# A nanobody against a Burkholderia ubonensis multi-ubiquitin domain-containing protein

Target sequence: MDEQQVVDVAGGNEHHPVSIAVEVNDERVVLNERRVTGSQIKATAIAQAVPIQLSFQLILKRPGEASKVIGDDEAVTVHDGMVFKAIPADDNS

Starting nanobody: QVQLQESGGGLVQAGGSLRLSCAASGRTPGLDAIGWFRQAPGKEREFVATVLTEIGFIVYADFVKGRFTLSRDNAKNMVYLQMNSLKPEDTAVYYCGAFNNEYTDGEVTYEDYWGQGTQVTVSS

The predicted pose of the binder on its target:
Amino acid sequence: MDEQQVVDVAGGNEHHPVSIAVEVNDERVVLNERRVTGSQIKATAIAQAVPIQLSFQLILKRPGEASKVIGDDEAVTVHDGMVFKAIPADDNS
Amino acid sequence: QVQLQESGGGLVQAGGSLRLSCAASGRTPGLDAIGWFRQAPGKEREFVATVLTEIGFIVYADFVKGRFTLSRDNAKNMVYLQMNSLKPEDTAVYYCGAFNNEYTDGEVTYEDYWGQGTQVTVSS
């Protein structure tokens, strides 16, 4: 082992995953990976009792910037305090 | 309707271990997620660990810090929480929770199901 790869790998002794707290529809959601897809963010929120659907459109809210739609397969680098909204896709309200 | 039954709680000394079990029964469309939550007196219920049932993706709360391990036995419809290195602050009622989405006539609804809870008490 002559590389510095240990830091980038979730394996190994007693390493635990990062914990990143974001908001989805004003609910706190914890992620254990820094890089996740839009579908993984939604599924993780559902698993933490946030009442959304996997089919909802995920939107990243950014202060002072336009909101960004996050695709289901789009990788996102997440940070503590990021704010997402999940809204019905193609809703005919 | 899904019914959830927890077991395995009890009294343990700090540094000790417990294994919680959750039996899921009943027949509804497949569950999207199942896992563990806890509630200490005077506090809000908080997420502990869950698994996305389709892909086996597991997420833990930040306070777990590698001390708890969620596992499951799909053949028996069982979900387990192995709790090691227990601390007095882990004292709480632990609930099994299950969540799914149902598609009905162009509308999707979120459903949640909860067990009765099992007490875990960690003495110092």
């Amino acid at each position: 082992m002559d590389e510095q790869q240990v830091v980038d790998v979730a394996g190994g002794n007693e390493h635990h995953p990062v914990s990143i707290a974001v908001e989805v529809n004003d609910e706190r959601v914890v992620l254990n990976e820094r890089r996740v897809t839009g579908s993984q963010i939604k599924a993780t929120a559902i698993a933490q009792a946030v009442p959304i659907q996997l089919s909802f459109q995920l939107i990243l809210k950014r202060p002072g910037e336009a909101s960004k739609v996050i695709g289901d397969d789009e990788a996102v680098t997440v940070h503590d305090g990021m704010v997402f909204k999940a809204i019905p896709a193609d809703d005919n309200s | 309707q899904v019914q959830l039954q927890e077991s395995g709680g009890g009294l343990v000394q700090a540094g000790g271990s417990l294994r919680l079990s959750c039996a899921a029964s009943g027949r509804t469309p497949g569950l999207d997620a199942i896992g563990w939550f806890r509630q200490a007196p005077g506090k809000e219920r908080e997420f502990v660990a869950t698994v996305l049932t389709e892909i086996g993706f597991i997420v833990y709360a930040d306070f777990v810090k590698g001390r708890f391990t969620l596992s499951r036995d799909n053949a028996k419809n069982m979900v387990y929480l192995q709790m090691n290195s227990l601390k007095p602050e882990d004292t709480a009622v632990y609930y099994c929770g299950a969540f799914n989405n149902e598609y009905t006539d162009g509308e999707v609804t979120y459903e949640d199901y909860w067990g009765q809870g099992t007490q875990v008490t960690v003495s110092s």

All structures and effects on binding described here are computed estimates that no experiment has tested.

## CDR3 against the target surface

The first design mutates the binder's tyrosine 110 to valine (numbering is sequential along each chain). The tyrosine, in CDR3, rests on target Ala49, Val50 and Pro51. Predicted affinity worsens. No reliable pose emerges, perhaps because valine is too short to cover this nonpolar patch.

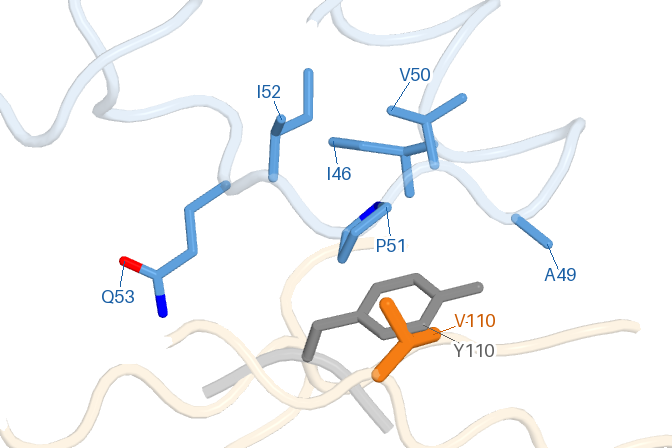
Tyrosine 110 to valine near target Ala49, Val50 and Pro51, with the old side chain gray, the new one orange and target residues blue. Dashes in these pictures mark polar contacts in a single prediction; only those that persist from model to model count as bonds in the text.

Next come phenylalanine 99 to leucine and asparagine 101 to serine, both in CDR3. Phe99 contacts target Ala47 and Ala49, while Asn101 lies against target Gln53 and hydrogen-bonds to the backbone of Ile52 and Leu54. The variant is expected to lose affinity. Its placement is uncertain, and either shortened side chain could be responsible.

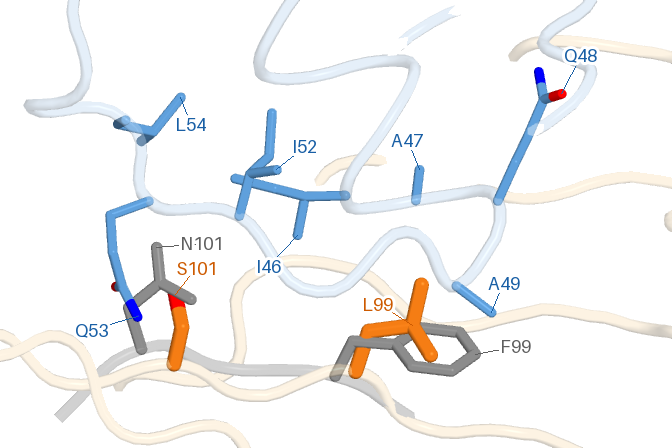
Phenylalanine 99 to leucine and asparagine 101 to serine, laid onto the earlier pose near target Ala47, Ala49 and Ile52 to Leu54.

## CDR1 and the target helix

The mutation aspartate 32 to leucine replaces a CDR1 residue that only grazes target Ile46. Modeled binding is greatly improved, and this design becomes the running best. Leu32 settles against target Ile46 and Leu54, probably burying nonpolar surface that a charged carboxylate suits poorly.

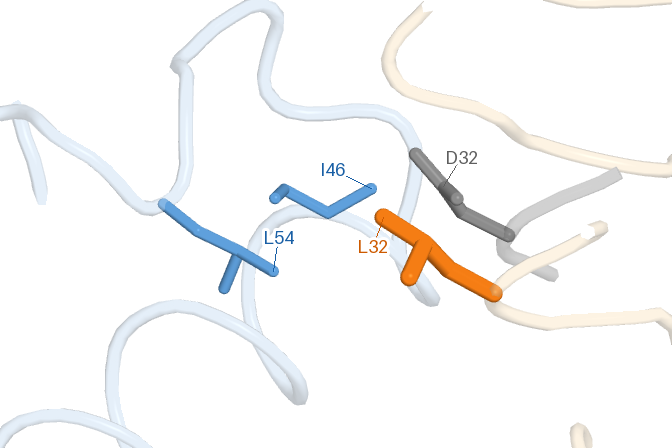
Aspartate 32 to leucine beside target Ile46 and Leu54.

Another design combines alanine 33 to glutamine with valine 108 to isoleucine. Ala33 touches Ala47 in the target helix; Val108, in CDR3, meets target Gln53 and forms a backbone hydrogen bond with it. For predicted binding, the pair is very harmful, and no dependable pose is found. Glutamine may crowd the helix, but neither mutation is tested alone.

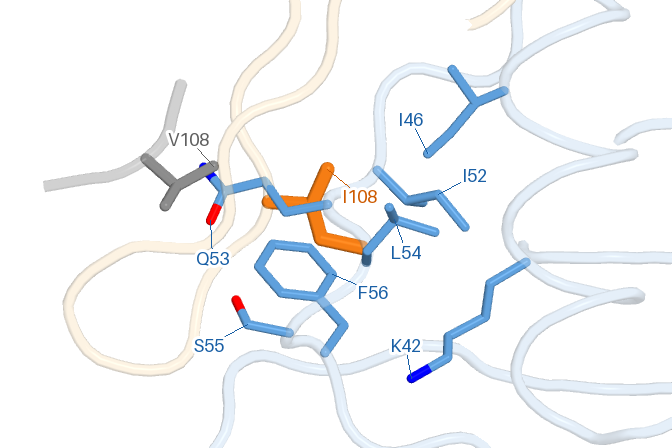
Valine 108 to isoleucine, laid onto the earlier pose near target Ile52, Gln53 and Leu54.

## CDR2 and CDR3 side chains

Isoleucine 55 to phenylalanine is paired with tyrosine 110 to phenylalanine. In the running best, Ile55 of CDR2 brushes target Gln40, and Tyr110 covers target Val50 and Pro51. Computed affinity improves sharply, and both mutations are carried forward.

Phe55 lies on target Gln40 and Ala43, and Phe110 adds contacts with target Ile46 and Ala49. The binder's Leu52 gains target Thr44 and Ala47, while its Phe57 leaves target Glu33. Broader nonpolar packing is a plausible cause, though the credit cannot be divided.

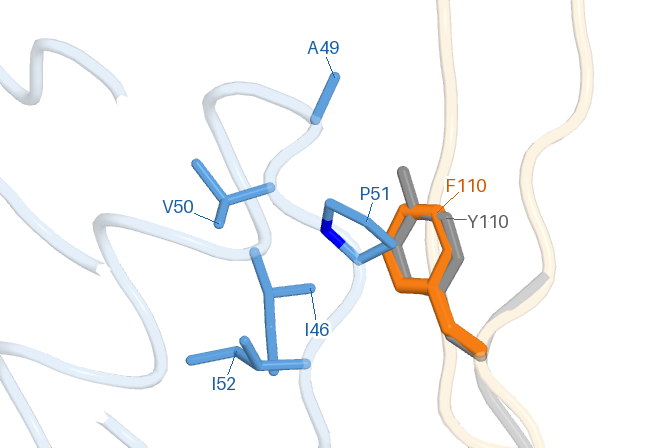
Tyrosine 110 to phenylalanine among target Ile46, Ala49, Val50 and Pro51.

Valine 108 to threonine then introduces a hydroxyl where the binder meets target Gln53. The variant is predicted to keep roughly the affinity of the running best and is not adopted. The pose shifts, but the packing and backbone hydrogen bond persist, consistent with the two side chains' similar shapes.

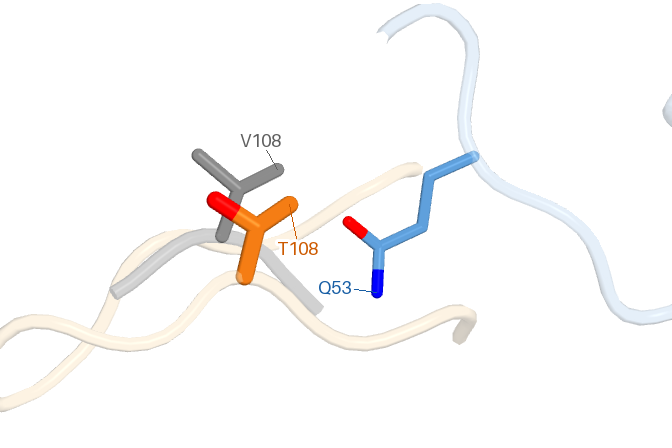
Valine 108 to threonine beside target Gln53.

Valine 108 to threonine returns with phenylalanine 57 to isoleucine, at a CDR2 position that leans on target Gln40. Modeled binding is improved, and the pair joins the running best. Thr108 retains the Gln53 contacts, while Ile57 hardly reaches Gln40. Since threonine alone is neutral, the gain probably comes from Ile57 or the combination; the contacts do not explain it.

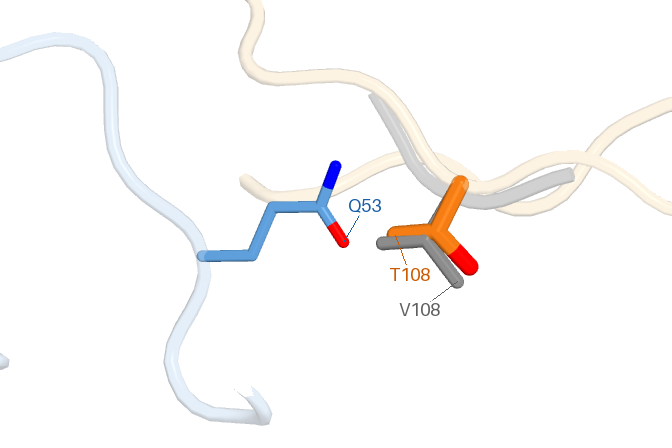
Valine 108 to threonine, in the paired design, beside target Gln53.

## Around target Ile46

Phenylalanine 99 to isoleucine replaces a ring that now spans target Ile46, Ala47 and Ala49. The mutation is very harmful to predicted binding and leaves no trustworthy pose. A branched aliphatic chain probably cannot reproduce the ring's flat fit over the end of the helix.

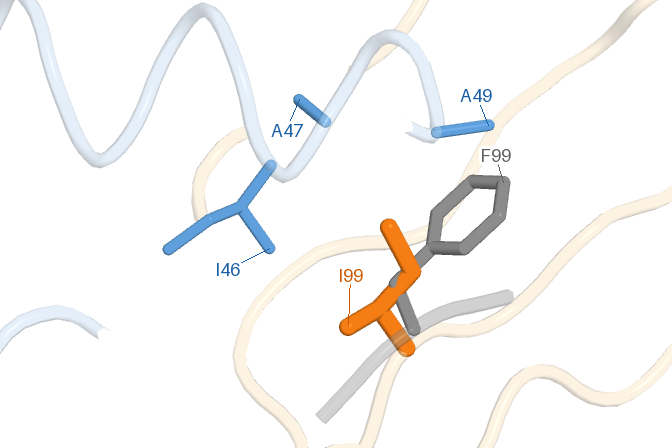
Phenylalanine 99 to isoleucine near target Ile46, Ala47 and Ala49.

Leucine 32 to phenylalanine is tried with threonine 108 to valine. Leu32 contacts target Ile46 and Leu54, and Thr108 contacts target Gln53. Computed affinity worsens.

Phe32 additionally reaches target Ala43, the binder's Phe110 gains target Ile46, and Val108 keeps only its backbone bond. In CDR2, however, Leu52 loses target Thr44, and Phe55 loses target Ser39 and Gln40. The bulkier residue 32 may nudge that loop away, although its effect is not isolated.

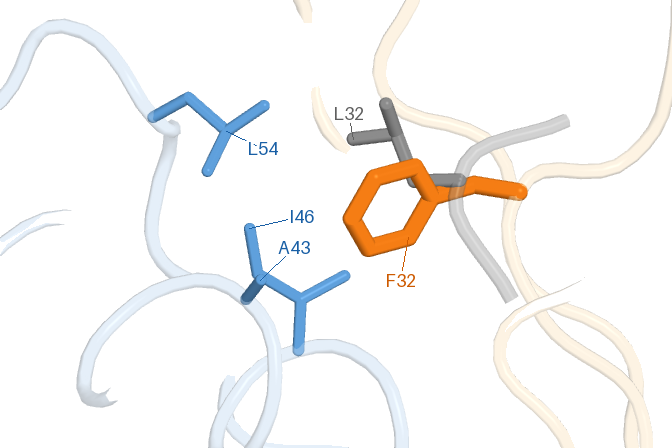
Leucine 32 to phenylalanine beside target Ala43, Ile46 and Leu54.

The next design carries glutamate 54 to aspartate and phenylalanine 99 to tyrosine. The binder's Glu54, in CDR2, has no lasting target contact, whereas Phe99 covers target Ile46, Ala47 and Ala49. The variant is expected to lose much affinity, and its pose is unresolved. An added hydroxyl may fit this nonpolar site badly, but the aspartate could also contribute.

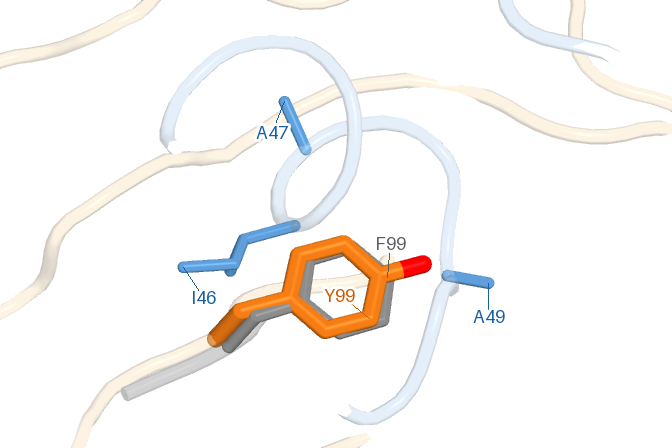
Phenylalanine 99 to tyrosine near target Ile46, Ala47 and Ala49.

Valine 59 to leucine accompanies phenylalanine 110 to tryptophan. Val59, in CDR2, skims target Val30, Asn32, Thr44 and Gln48; Phe110 sits on target Ala49, Val50 and Pro51. Modeled binding is severely impaired.

Leu59 presses on target Asn32 and Thr44, and Trp110 adds target Ile46 and a hydrogen bond to the Val50 backbone. Yet the binder's Leu52 loses target Ala47, and its Phe55 loses target Ser39. Either larger residue might disturb the overall fit despite making more contacts locally.

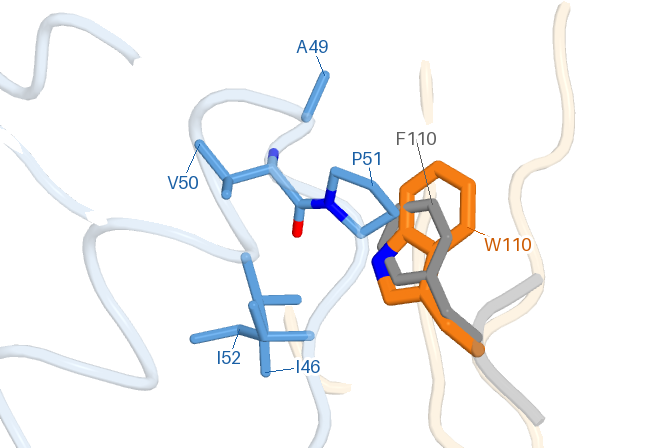
Phenylalanine 110 to tryptophan among target Ile46, Ala49, Val50 and Pro51.

## The target's Ala49 to Leu54 loop and adjoining helix

Asparagine 101 to histidine replaces the amide that touches target Gln53 and bonds to the backbone of Ile52 and Leu54. For predicted binding, this is very harmful. His101 merely grazes target Leu54; the binder's Phe110 loses target Ala49 and Val50, and its Leu52 loses target Ala47. The compact amide, both a donor and an acceptor, seems to match the backbone in a way the ring cannot.

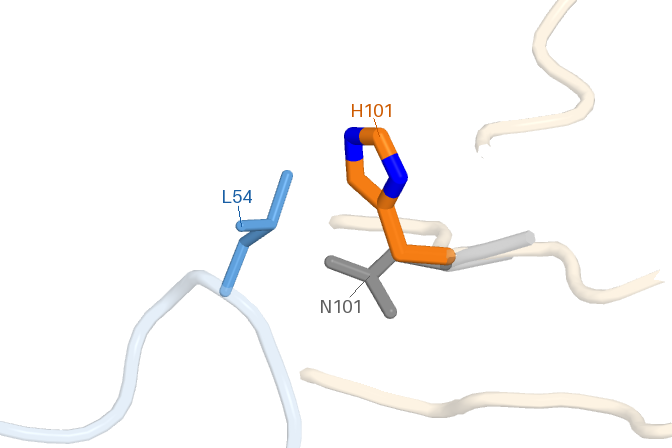
Asparagine 101 to histidine near target Leu54, with the old binder laid onto the new pose.

Asparagine 101 to glycine and phenylalanine 110 to leucine together alter the contacts with target Ile52 to Leu54 and Ala49 to Pro51, respectively. Computed affinity falls steeply.

In a shifted pose, Gly101 bonds backbone to backbone with target Leu54, but Leu110 finds no stable partner. The binder's Leu52 leaves target Ala47, and its Thr108 loses the bond to target Gln53. New contacts from binder Leu32 to target Ala43 and binder Tyr103 to target Gln53 apparently cannot compensate.

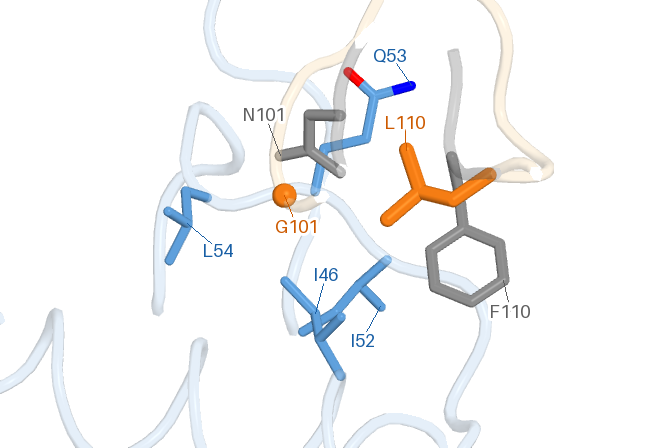
Asparagine 101 to glycine and phenylalanine 110 to leucine near target Ile46 and Ile52 to Leu54, with the old binder laid onto the new pose.

Phenylalanine 99 to leucine is now made alone, removing the ring from target Ile46, Ala47 and Ala49. The variant is predicted to lose much affinity. As with isoleucine, no credible pose results, suggesting that hydrophobicity without the right shape is insufficient here.

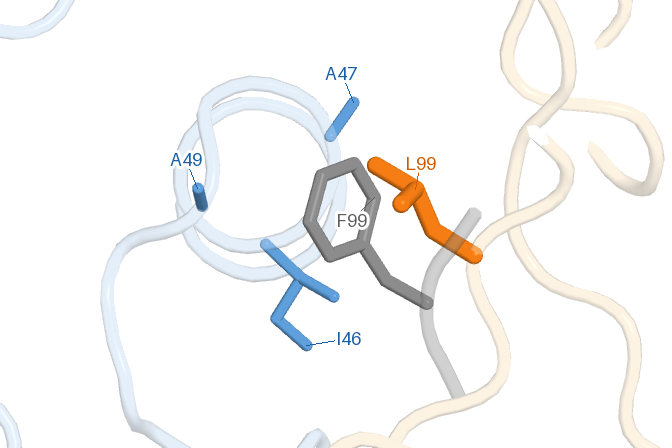
Phenylalanine 99 to leucine near target Ile46, Ala47 and Ala49.

Proline 29 to serine is combined with asparagine 101 to isoleucine. Pro29, in CDR1, has no steady partner, while Asn101 bonds to the target loop's backbone. Modeled binding is strongly impaired. Ser29 also stays clear of the target, Ile101 keeps only the Gln53 contact, and the binder's Thr108 trades packing on Gln53 for a hydrogen bond. The lost amide is the likelier cause, though replacing proline could loosen CDR1.

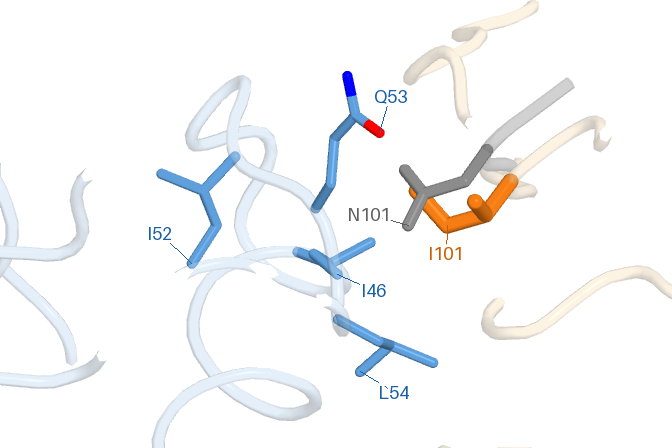
Asparagine 101 to isoleucine near target Ile52, Gln53 and Leu54.

Asparagine 101 to histidine recurs with phenylalanine 110 to glutamate, changing residues that meet target Ile52 to Leu54 and Ala49 to Pro51. The pair is very harmful to predicted binding.

The pose moves, leaving Glu110 against target Gln53 and His101 scarcely at Leu54. The binder's Leu52 loses target Ala47, and its Thr108 loses the Gln53 bond. A carboxylate should suit the nonpolar patch poorly, but histidine alone already causes a large predicted loss.

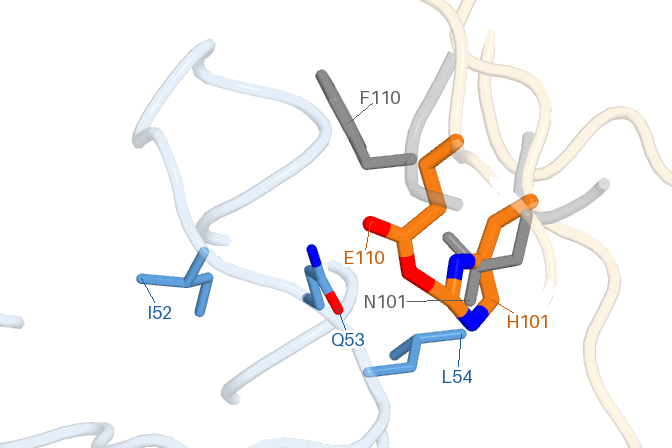
Asparagine 101 to histidine and phenylalanine 110 to glutamate near target Ile52 to Leu54, with the old binder laid onto the new pose.

Phenylalanine 110 to leucine, on its own, replaces the ring over target Ala49, Val50 and Pro51. Computed affinity worsens greatly. Leu110 retains only Pro51, and the binder's Asn101 loses its bond to target Ile52. The ring may both cover the patch and steady the neighboring hydrogen bonds.

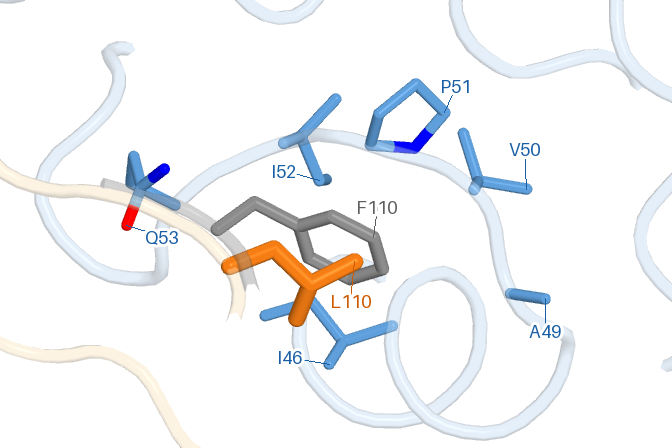
Phenylalanine 110 to leucine near target Ala49, Val50, Pro51 and Ile52.

## The edges of the interface

Phenylalanine 55 to threonine comes with threonine 109 to arginine. Phe55 lies on target Ser39, Gln40 and Ala43, and Thr109 of CDR3 lightly touches target Gln53. The variant is expected to keep about the same affinity, so the running best stands.

The pose shifts, Thr55 makes no consistent contact, Arg109 remains marginal, and the binder's Leu52 loses target Thr44 and Ala47. These CDR2 contacts may be dispensable, unless arginine compensates in a way the contacts do not show.

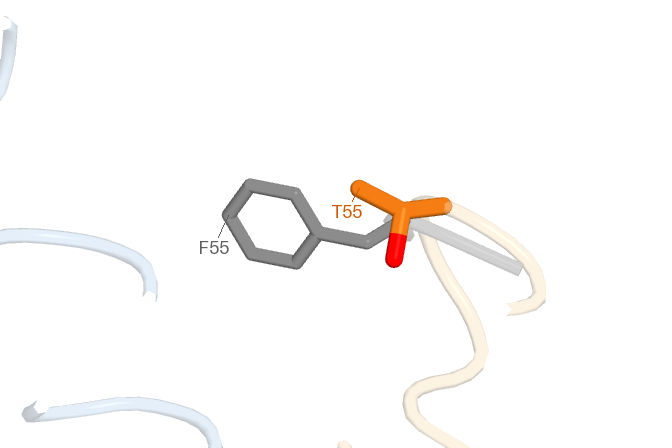
Phenylalanine 55 to threonine, with the old binder laid onto the new pose and no target residue close enough to draw.

## What the target wants from a binder

The best design carries Leu32, Phe55, Ile57, Thr108 and Phe110. It has a confidently modeled interface and is predicted to bind far better than the starting nanobody.

Final sequence: QVQLQESGGGLVQAGGSLRLSCAASGRTPGLLAIGWFRQAPGKEREFVATVLTEFGIIVYADFVKGRFTLSRDNAKNMVYLQMNSLKPEDTAVYYCGAFNNEYTDGETTFEDYWGQGTQVTVSS

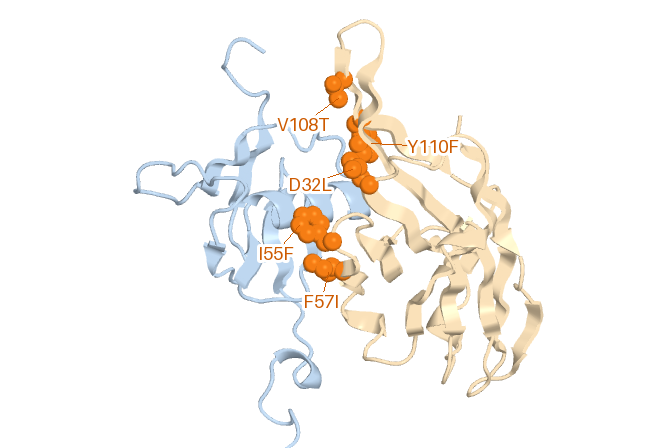
The final complex, with the target pale blue, the binder pale orange and side chains that differ from the start as orange spheres.

The predictions favor nonpolar cover for the target's helix and following loop: binder Leu32 against Ile46 and Leu54, Phe99 over Ile46, Ala47 and Ala49, and Phe110 over Ala49 to Pro51. They also favor asparagine at binder position 101, bonding to the backbone of target Ile52 and Leu54. Binder positions 55 and 108 appear more tolerant, with valine or threonine at 108 keeping the backbone bond to target Gln53.

The clearest things to avoid are aspartate at 32, aliphatic replacements for the rings at 99 and 110, and loss of the amide at 101. Larger residues at 32, 33, 59, 99 and 110 also accompany predicted losses, though only in paired mutations, so extra bulk calls for caution even when it adds contacts.